# Shaping a minibinder against a Pseudomonadota toxin

The target, a toxin from Pseudomonadota (possibly one domain of it): MARKLIRWSPEKDRNLRSDPGRLGIGLRDCARVIIAGQILADIPNPNYPNQRMFVIAIRDYAFAVPYIEENGSIFLKTAFPSRKLTAIYLRRQ

The starting minibinder, 92 residues long: NFELPKDSKGVQYFVLDFGDDDGNQLYEVLVALGGKINYTVVVSSEEFADKLADLAIDIYDRLLAEGYSQEDILKAIIEALEELAKEYEENN

A model of the two together, with the target as the first chain:
């Protein structure tokens, strides 16, 4: 059995959690959703060809979670809600 | 090739490496099977998080080689990690 490490910047996480317009969502919350297998999609990041994004559902919104993968571990770069991804993955049509 | 718990047929061990609001480094250990998180603990020592990982890996590899089911392996890991975490708390 190989250990699977999910990491992120503590400072980035604090900034996301403290954003006044946010749902109180941080990267630890995103990691727990990902581990629980609640992933809507795992797609290429169009702006960075060496990165992928998880698409996850939190409180009726789809969040994009760009990440990089190294040797069985992943680093979460950031997380942001997306109206476009919400329409694609959470709403019919 | 990162494999998600719901796509895995076996027990998986995850470590989340994060900071609390006061800047303390914390480690959350999670054990999952079939898309369910079955055990979690947060510890403040990287050395202790490594001990938990080493114990879980040792149990998994030994019992898998002996032909135990993934559900029995999961149970054995959880019981061992619970005992080790209890001993650590009592001595720290």
């Amino acid at each position: 059995m190989a250990r699977k490490l999910i990491r992120w910047s503590p400072e980035k996480d604090r900034n996301l959690r403290s954003d006044p317009g946010r749902l109180g969502i941080g990267l630890r919350d995103c990691a727990r959703v990902i581990i629980a297998g609640q992933i809507l999609a795992d797609i290429p990041n169009p702006n960075y060809p060496n990165q992928r994004m998880f698409v996850i559902a939190i409180r009726d919104y789809a969040f994009a979670v760009p990440y990089i993968e190294e040797n069985g571990s992943i680093f979460l770069k950031t997380a942001f809600p997306s109206r476009k991804l919400t329409a694609i993955y959470l709403r019919r049509q | 090739n990162f494999e998600l718990p719901k796509d895995s047929k076996g027990v998986q061990y995850f470590v989340l490496d994060f900071g609390d609001d006061d800047g303390n480094q914390l480690y959350e250990v999670l054990v999952a099977l079939g898309g369910k998180i079955n055990y979690t603990v947060v510890v403040s020592s990287e050395e202790f998080a490594d001990k938990l990982a080493d114990l879980a890996i040792d149990i998994y590899d030994r019992l898998l080689a002996e032909g135990y089911s993934q559900e029995d392996i999961l149970k054995a890991i959880i019981e061992a990690l619970e005992e080790l975490a209890k001993e650590y708390e009592e001595n720290n």

The binder's first strand pairs with the target's N-terminal stretch, within M1 to W8. Its sheet also covers a target helix bearing R28, A31, R32 and I35, while its first helix meets target M1 and R3. All structures and binding outcomes here are computer predictions, not measurements.

Each round alters the template, the best design so far, and changes carry forward only where stated. Target residues are marked "target"; all others are the binder's.

## The first strand and its neighbours

Problem 1. What do K6R and D17E do to the starting design?

Solution. It ranks about the same. R6 adds contact with target I39, and E17 touches target L5 and forms a salt bridge with target R7. E3 loses its backbone hydrogen bond to target K4.

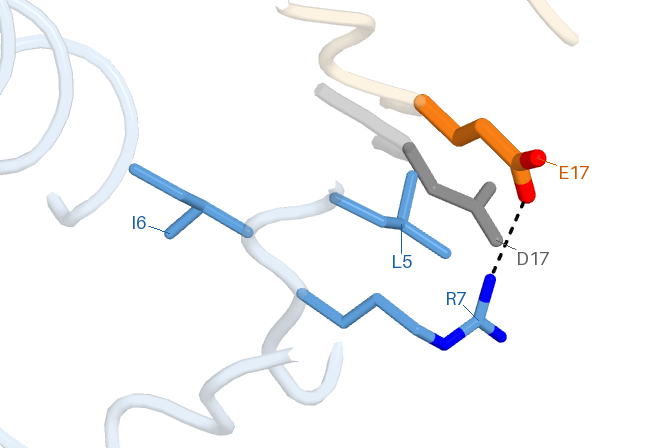
D17E, with the old side chain gray, the new one orange and target L5, I6 and R7 blue. The close-ups each come from a single predicted structure, whose polar contacts are dashed; the text counts only contacts that most of the models share.

Problem 2. How does D17I fare?

Solution. It is expected to enhance affinity greatly and joins the template. D17 rests against target R7, whereas I17 meets target L5 and pairs its backbone with that of target I6. Isoleucine favors strand geometry more than aspartate does, which may help extend the pairing.

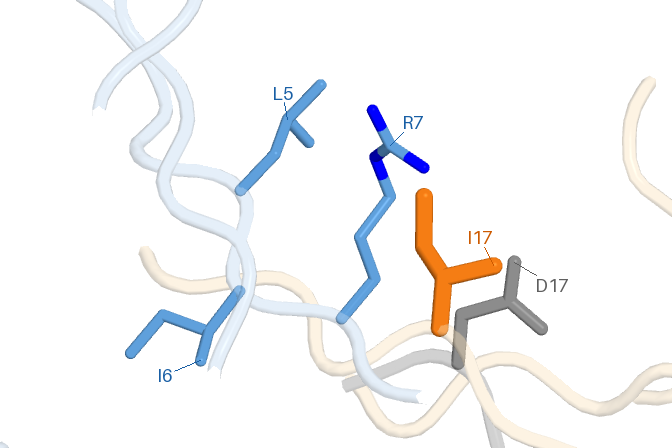
D17I beside target L5, I6 and R7.

Problem 3. What follows from Y13L with G19E?

Solution. The design ranks higher, and both changes carry forward. L13 keeps the tyrosine's contacts with target M1, R3 and K4, while E19 leans on target P10, which glycine only grazes. Either change could be responsible.

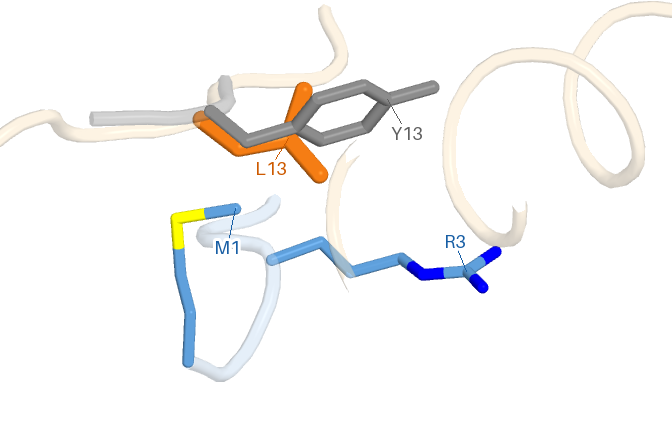
Y13L near target M1 and R3.

Problem 4. How do V15D, D54E and Y60M compare with the template?

Solution. Together they are expected to reduce affinity. D15 gains a salt bridge to target R3 as position 54 loses one, and M60 stays on target M1. I17 no longer pairs with target I6, and F18 leaves target W8, so aspartate may unsettle the strand.

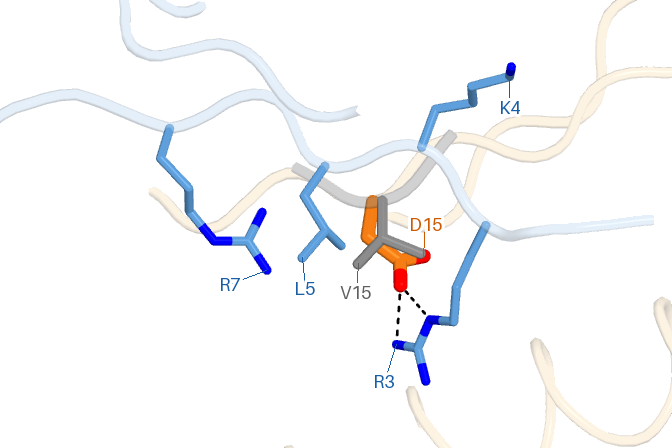
V15D among target R3, K4, L5 and R7.

Problem 5. What happens with L13F, F14R and E28D?

Solution. This is expected to be a far weaker binder. D28 keeps the salt bridges to target R28 and R32, but the binder shifts, and positions 13 to 15 lose their hold on target K4. Disrupted strand pairing is a likely cause, though no single change can be blamed.

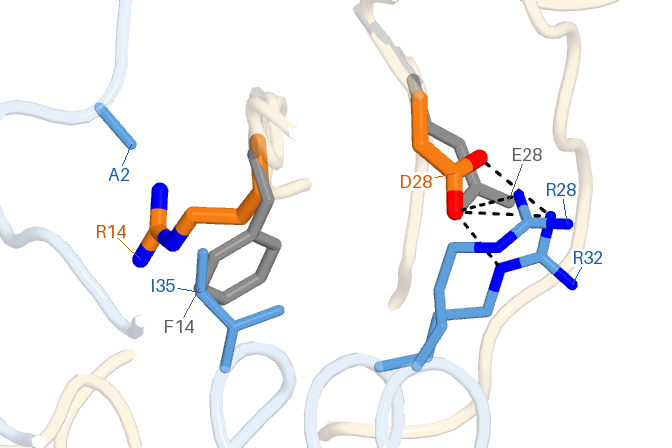
F14R and E28D near target R28, R32 and I35, with the old binder overlaid on the new pose.

Problem 6. Where does V42Y with I57L rank?

Solution. It ranks far lower. On the third strand, Y42 hydrogen-bonds to target R28, which valine scarcely reaches. In the helix, L57 touches target A2 as well as target M1. Meanwhile L16 leaves target A31 and D61 loses its hydrogen bond to target M1, losses that may outweigh the gains.

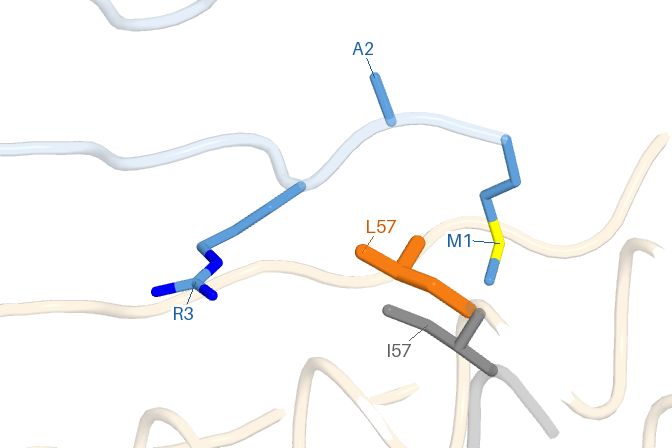
I57L beside target M1, A2 and R3.

Problem 7. What does F18Y do?

Solution. Predicted affinity is essentially unchanged. The ring still lies against target W8 and R28, and a new hydrogen bond to that arginine brings no evident benefit.

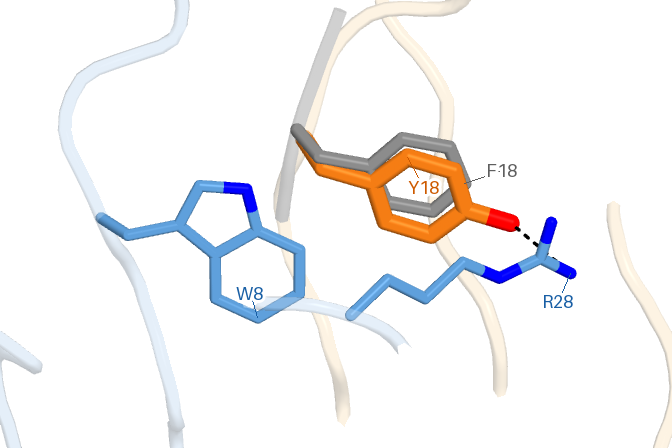
F18Y with target W8 and R28.

Problem 8. And E19L?

Solution. It ranks about level. Leucine rests on target P10 as glutamate does, suggesting that this contact needs no charge.

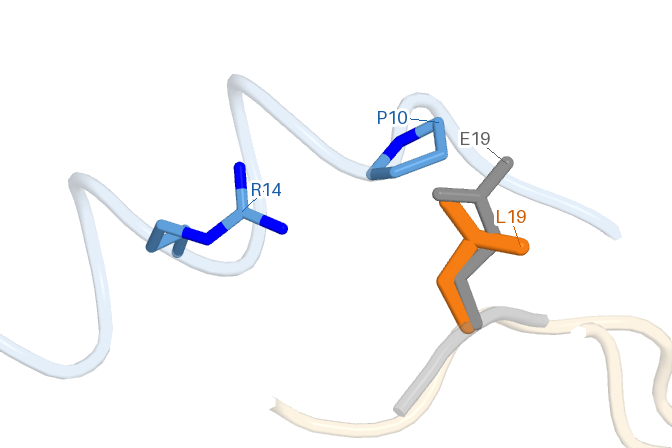
E19L near target P10 and R14.

## The binder's N-terminal loop and helix

Problem 9. What is the effect of F2Y, I17V and Y60E?

Solution. The design is expected to be a weaker binder. Y2 keeps target K4 and I74 but loses target F54 and E69. V17 lacks the backbone bond to target I6, and E60 replaces D61 in bonding to the backbone of target M1.

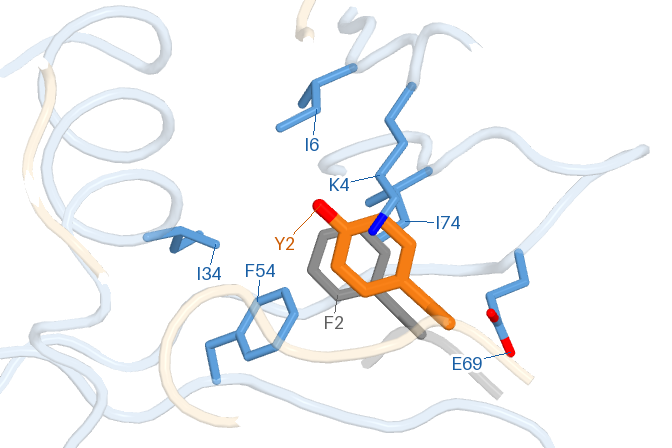
F2Y among target K4, F54, E69 and I74.

Problem 10. What about just F2Y and Y60E?

Solution. This pair ranks alongside the template. Y2 moves to target I39 and L40, and E60 again bonds to target M1. The comparison points to I17V as the previous round's liability, perhaps because the smaller valine supports strand pairing less well here.

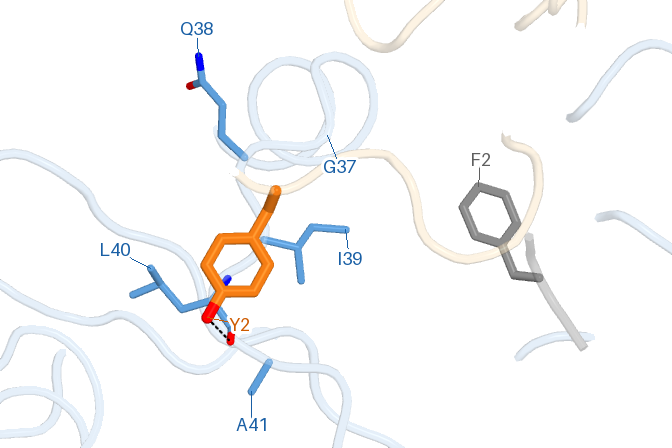
F2Y near target I39 and L40, with the old binder overlaid on the new pose.

Problem 11. How does E3Q fare?

Solution. No real change in affinity is expected. Both side chains only brush target K4, so the charge probably matters little.

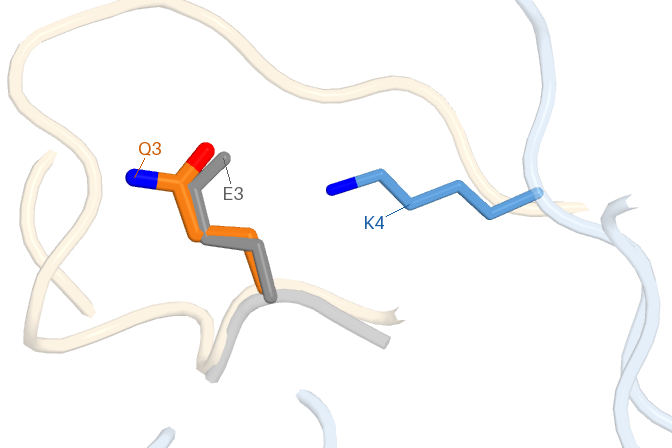
E3Q beside target K4.

## The sheet and the adjoining helix

Problem 12. What comes of L13Y with L16K?

Solution. The design ranks far lower and cannot be placed reliably on the target. Tyrosine at 13 is accommodated in the starting design, so suspicion falls on L16K. It puts a charge where leucine nestles among the hydrophobic target residues I6, W8, A31 and I35.

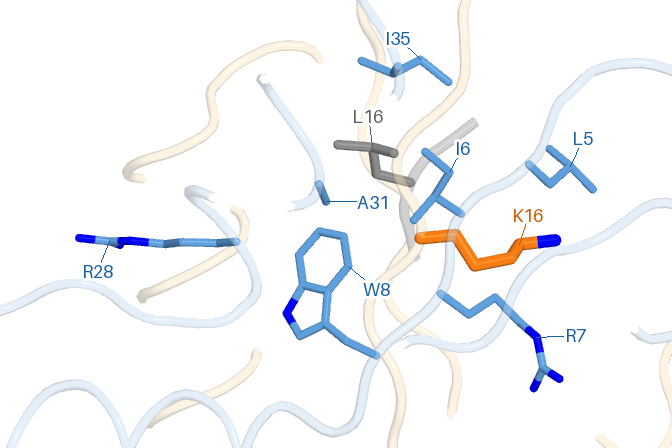
L16K with target I6, W8, A31 and I35.

Problem 13. How do I17L, F18Y and E19I perform together?

Solution. Expected affinity stays about the same. L17 preserves the backbone bond to target I6, Y18 stays on target W8 and R28, and I19 covers target P10. Position 17 apparently accepts either of these equally large aliphatic residues.

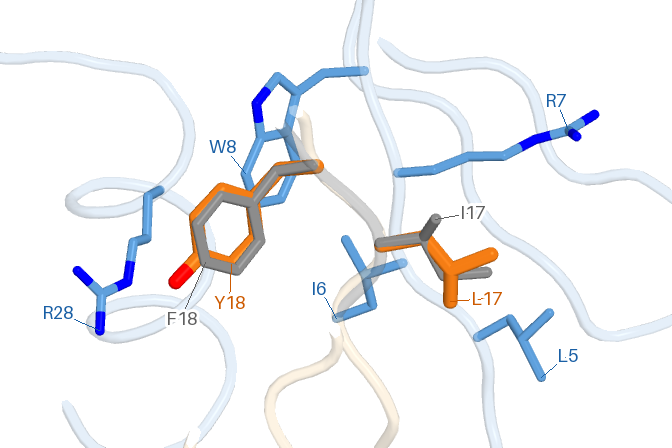
I17L and F18Y near target L5, I6, W8 and R28.

Problem 14. What do F14E, T40S and I57E do?

Solution. They are expected to enhance affinity, and all three enter the template. E14 retains phenylalanine's contacts with target K4 and I35 and adds hydrogen bonds to the backbone of target K4, L5 and I6. E57 stays on target M1 and gains a salt bridge to target R3, while S40, like threonine, hardly meets target R32. Acidic groups plausibly suit this basic stretch, but their separate contributions are unknown.

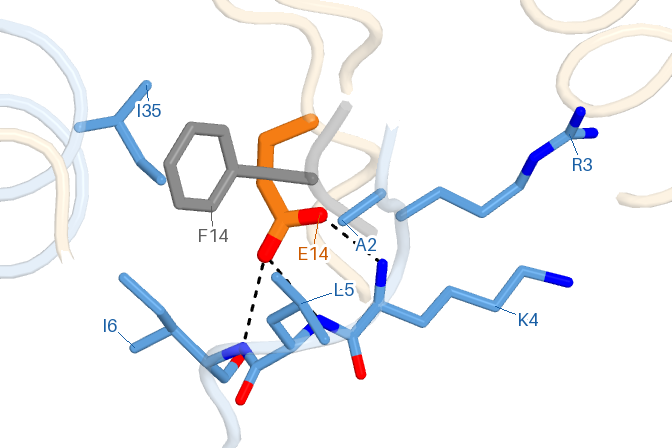
F14E among target R3, K4, L5, I6 and I35.

Problem 15. Where does A53Q rank?

Solution. It ranks far lower. Alanine in the helix sits against target R3, whereas glutamine finds no lasting contact. The binder shifts, and V11 and L13 leave target M1, suggesting too little room for the longer side chain.

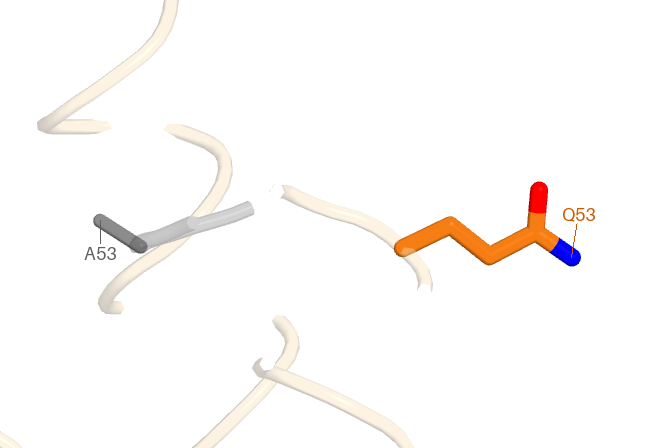
A53Q, with the old binder overlaid on the new pose and no target residue near enough to draw.

Problem 16. What happens with F2H and L16V?

Solution. They are expected to reduce affinity sharply, and no dependable bound arrangement emerges. In the template, F2 touches target L5 and I74, and L16 touches target W8 and A31. A more polar ring, a shorter side chain or both may undermine these hydrophobic contacts.

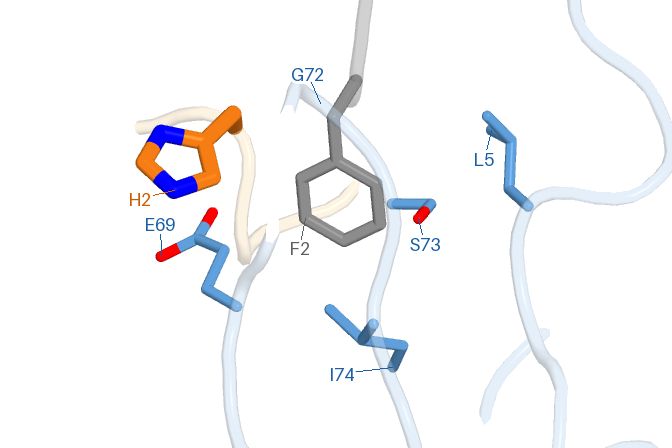
F2H near target L5, E69 and I74, with the variant overlaid on the earlier pose.

Problem 17. How does E14Y with A53Q fare?

Solution. A much weaker binder is expected. Y14 touches target K4 and I35 without glutamate's hydrogen bonds, and Q53 only skims target R3. Since A53Q alone ranks far lower, the tyrosine's share is unclear.

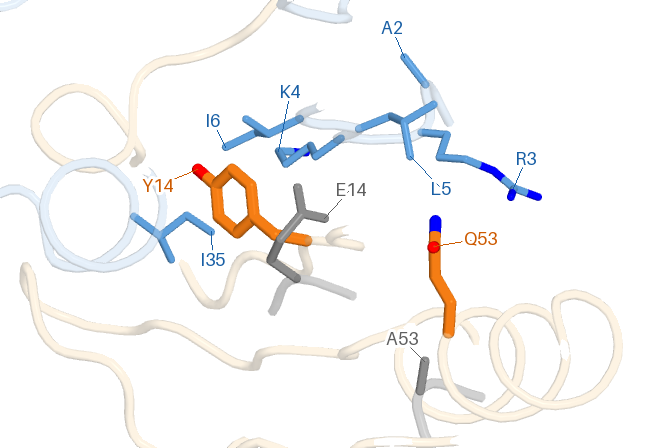
E14Y and A53Q near target R3, K4 and I35.

## Around the target's helix

Problem 18. What does K6G do?

Solution. The rank hardly moves. Lysine's contact with target I39 and salt bridge to target D42 give way to a glancing touch on target G37, so this loop side chain seems dispensable.

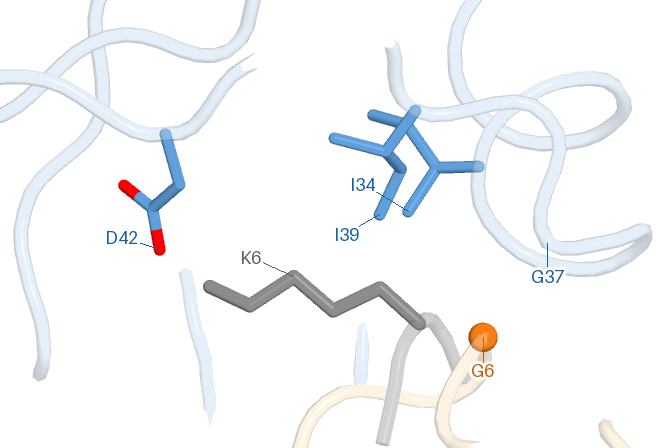
K6G with target G37, I39 and D42.

Problem 19. And L30I?

Solution. Predicted affinity is similar. This second-strand position trades target R32 for target I35, which L16 now also touches, in what appears to be an even exchange.

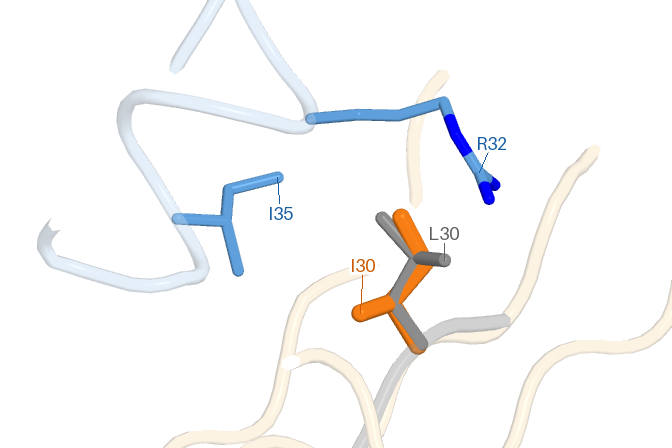
L30I beside target R32 and I35.

## The whole interface

The best design comes from round 14. It carries Y13L, F14E, D17I, G19E, T40S and I57E, and ranks far higher than the start.

Its sequence: NFELPKDSKGVQLEVLIFEDDDGNQLYEVLVALGGKINYSVVVSSEEFADKLADLAEDIYDRLLAEGYSQEDILKAIIEALEELAKEYEENN

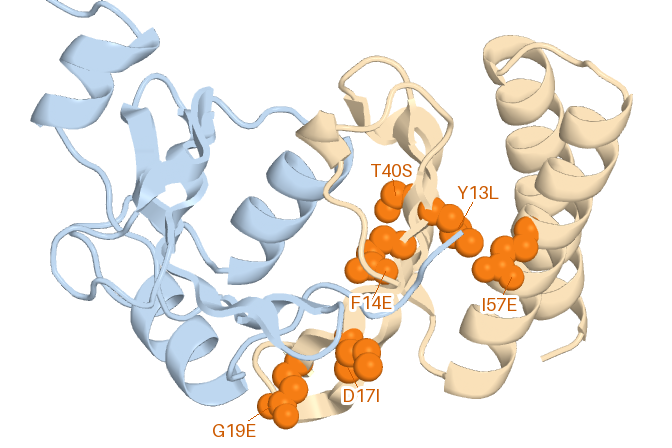
The final complex, with the target pale blue, the binder pale orange and side chains that differ from the start as orange spheres.

The predictions favor a binder strand paired with the target's N-terminal stretch. The clearest preference is at 17, for isoleucine or leucine over valine or an acid, although I17 contacts target K4 rather than target I6 in the final complex. Beside it, the higher-ranked designs keep leucine at 16 against target W8 and A31, and an aromatic ring at 18 against target R28. L13, V15 and a side chain at 19 that reaches target P10 accompany them.

Around this hydrophobic center, the predictions favor acids: E14 along the target backbone, D50, D54 and E57 around target R3, and E28 facing target R28 and R32. None of these is tested alone. Positions 3, 6 and 30 tolerate the changes tried, and position 2 accepts phenylalanine or tyrosine.

Position 53 appears best kept small. With less certainty, because they come paired with other changes, the predictions also argue against aspartate at 15, lysine or valine at 16, arginine at 14 and tyrosine at 42.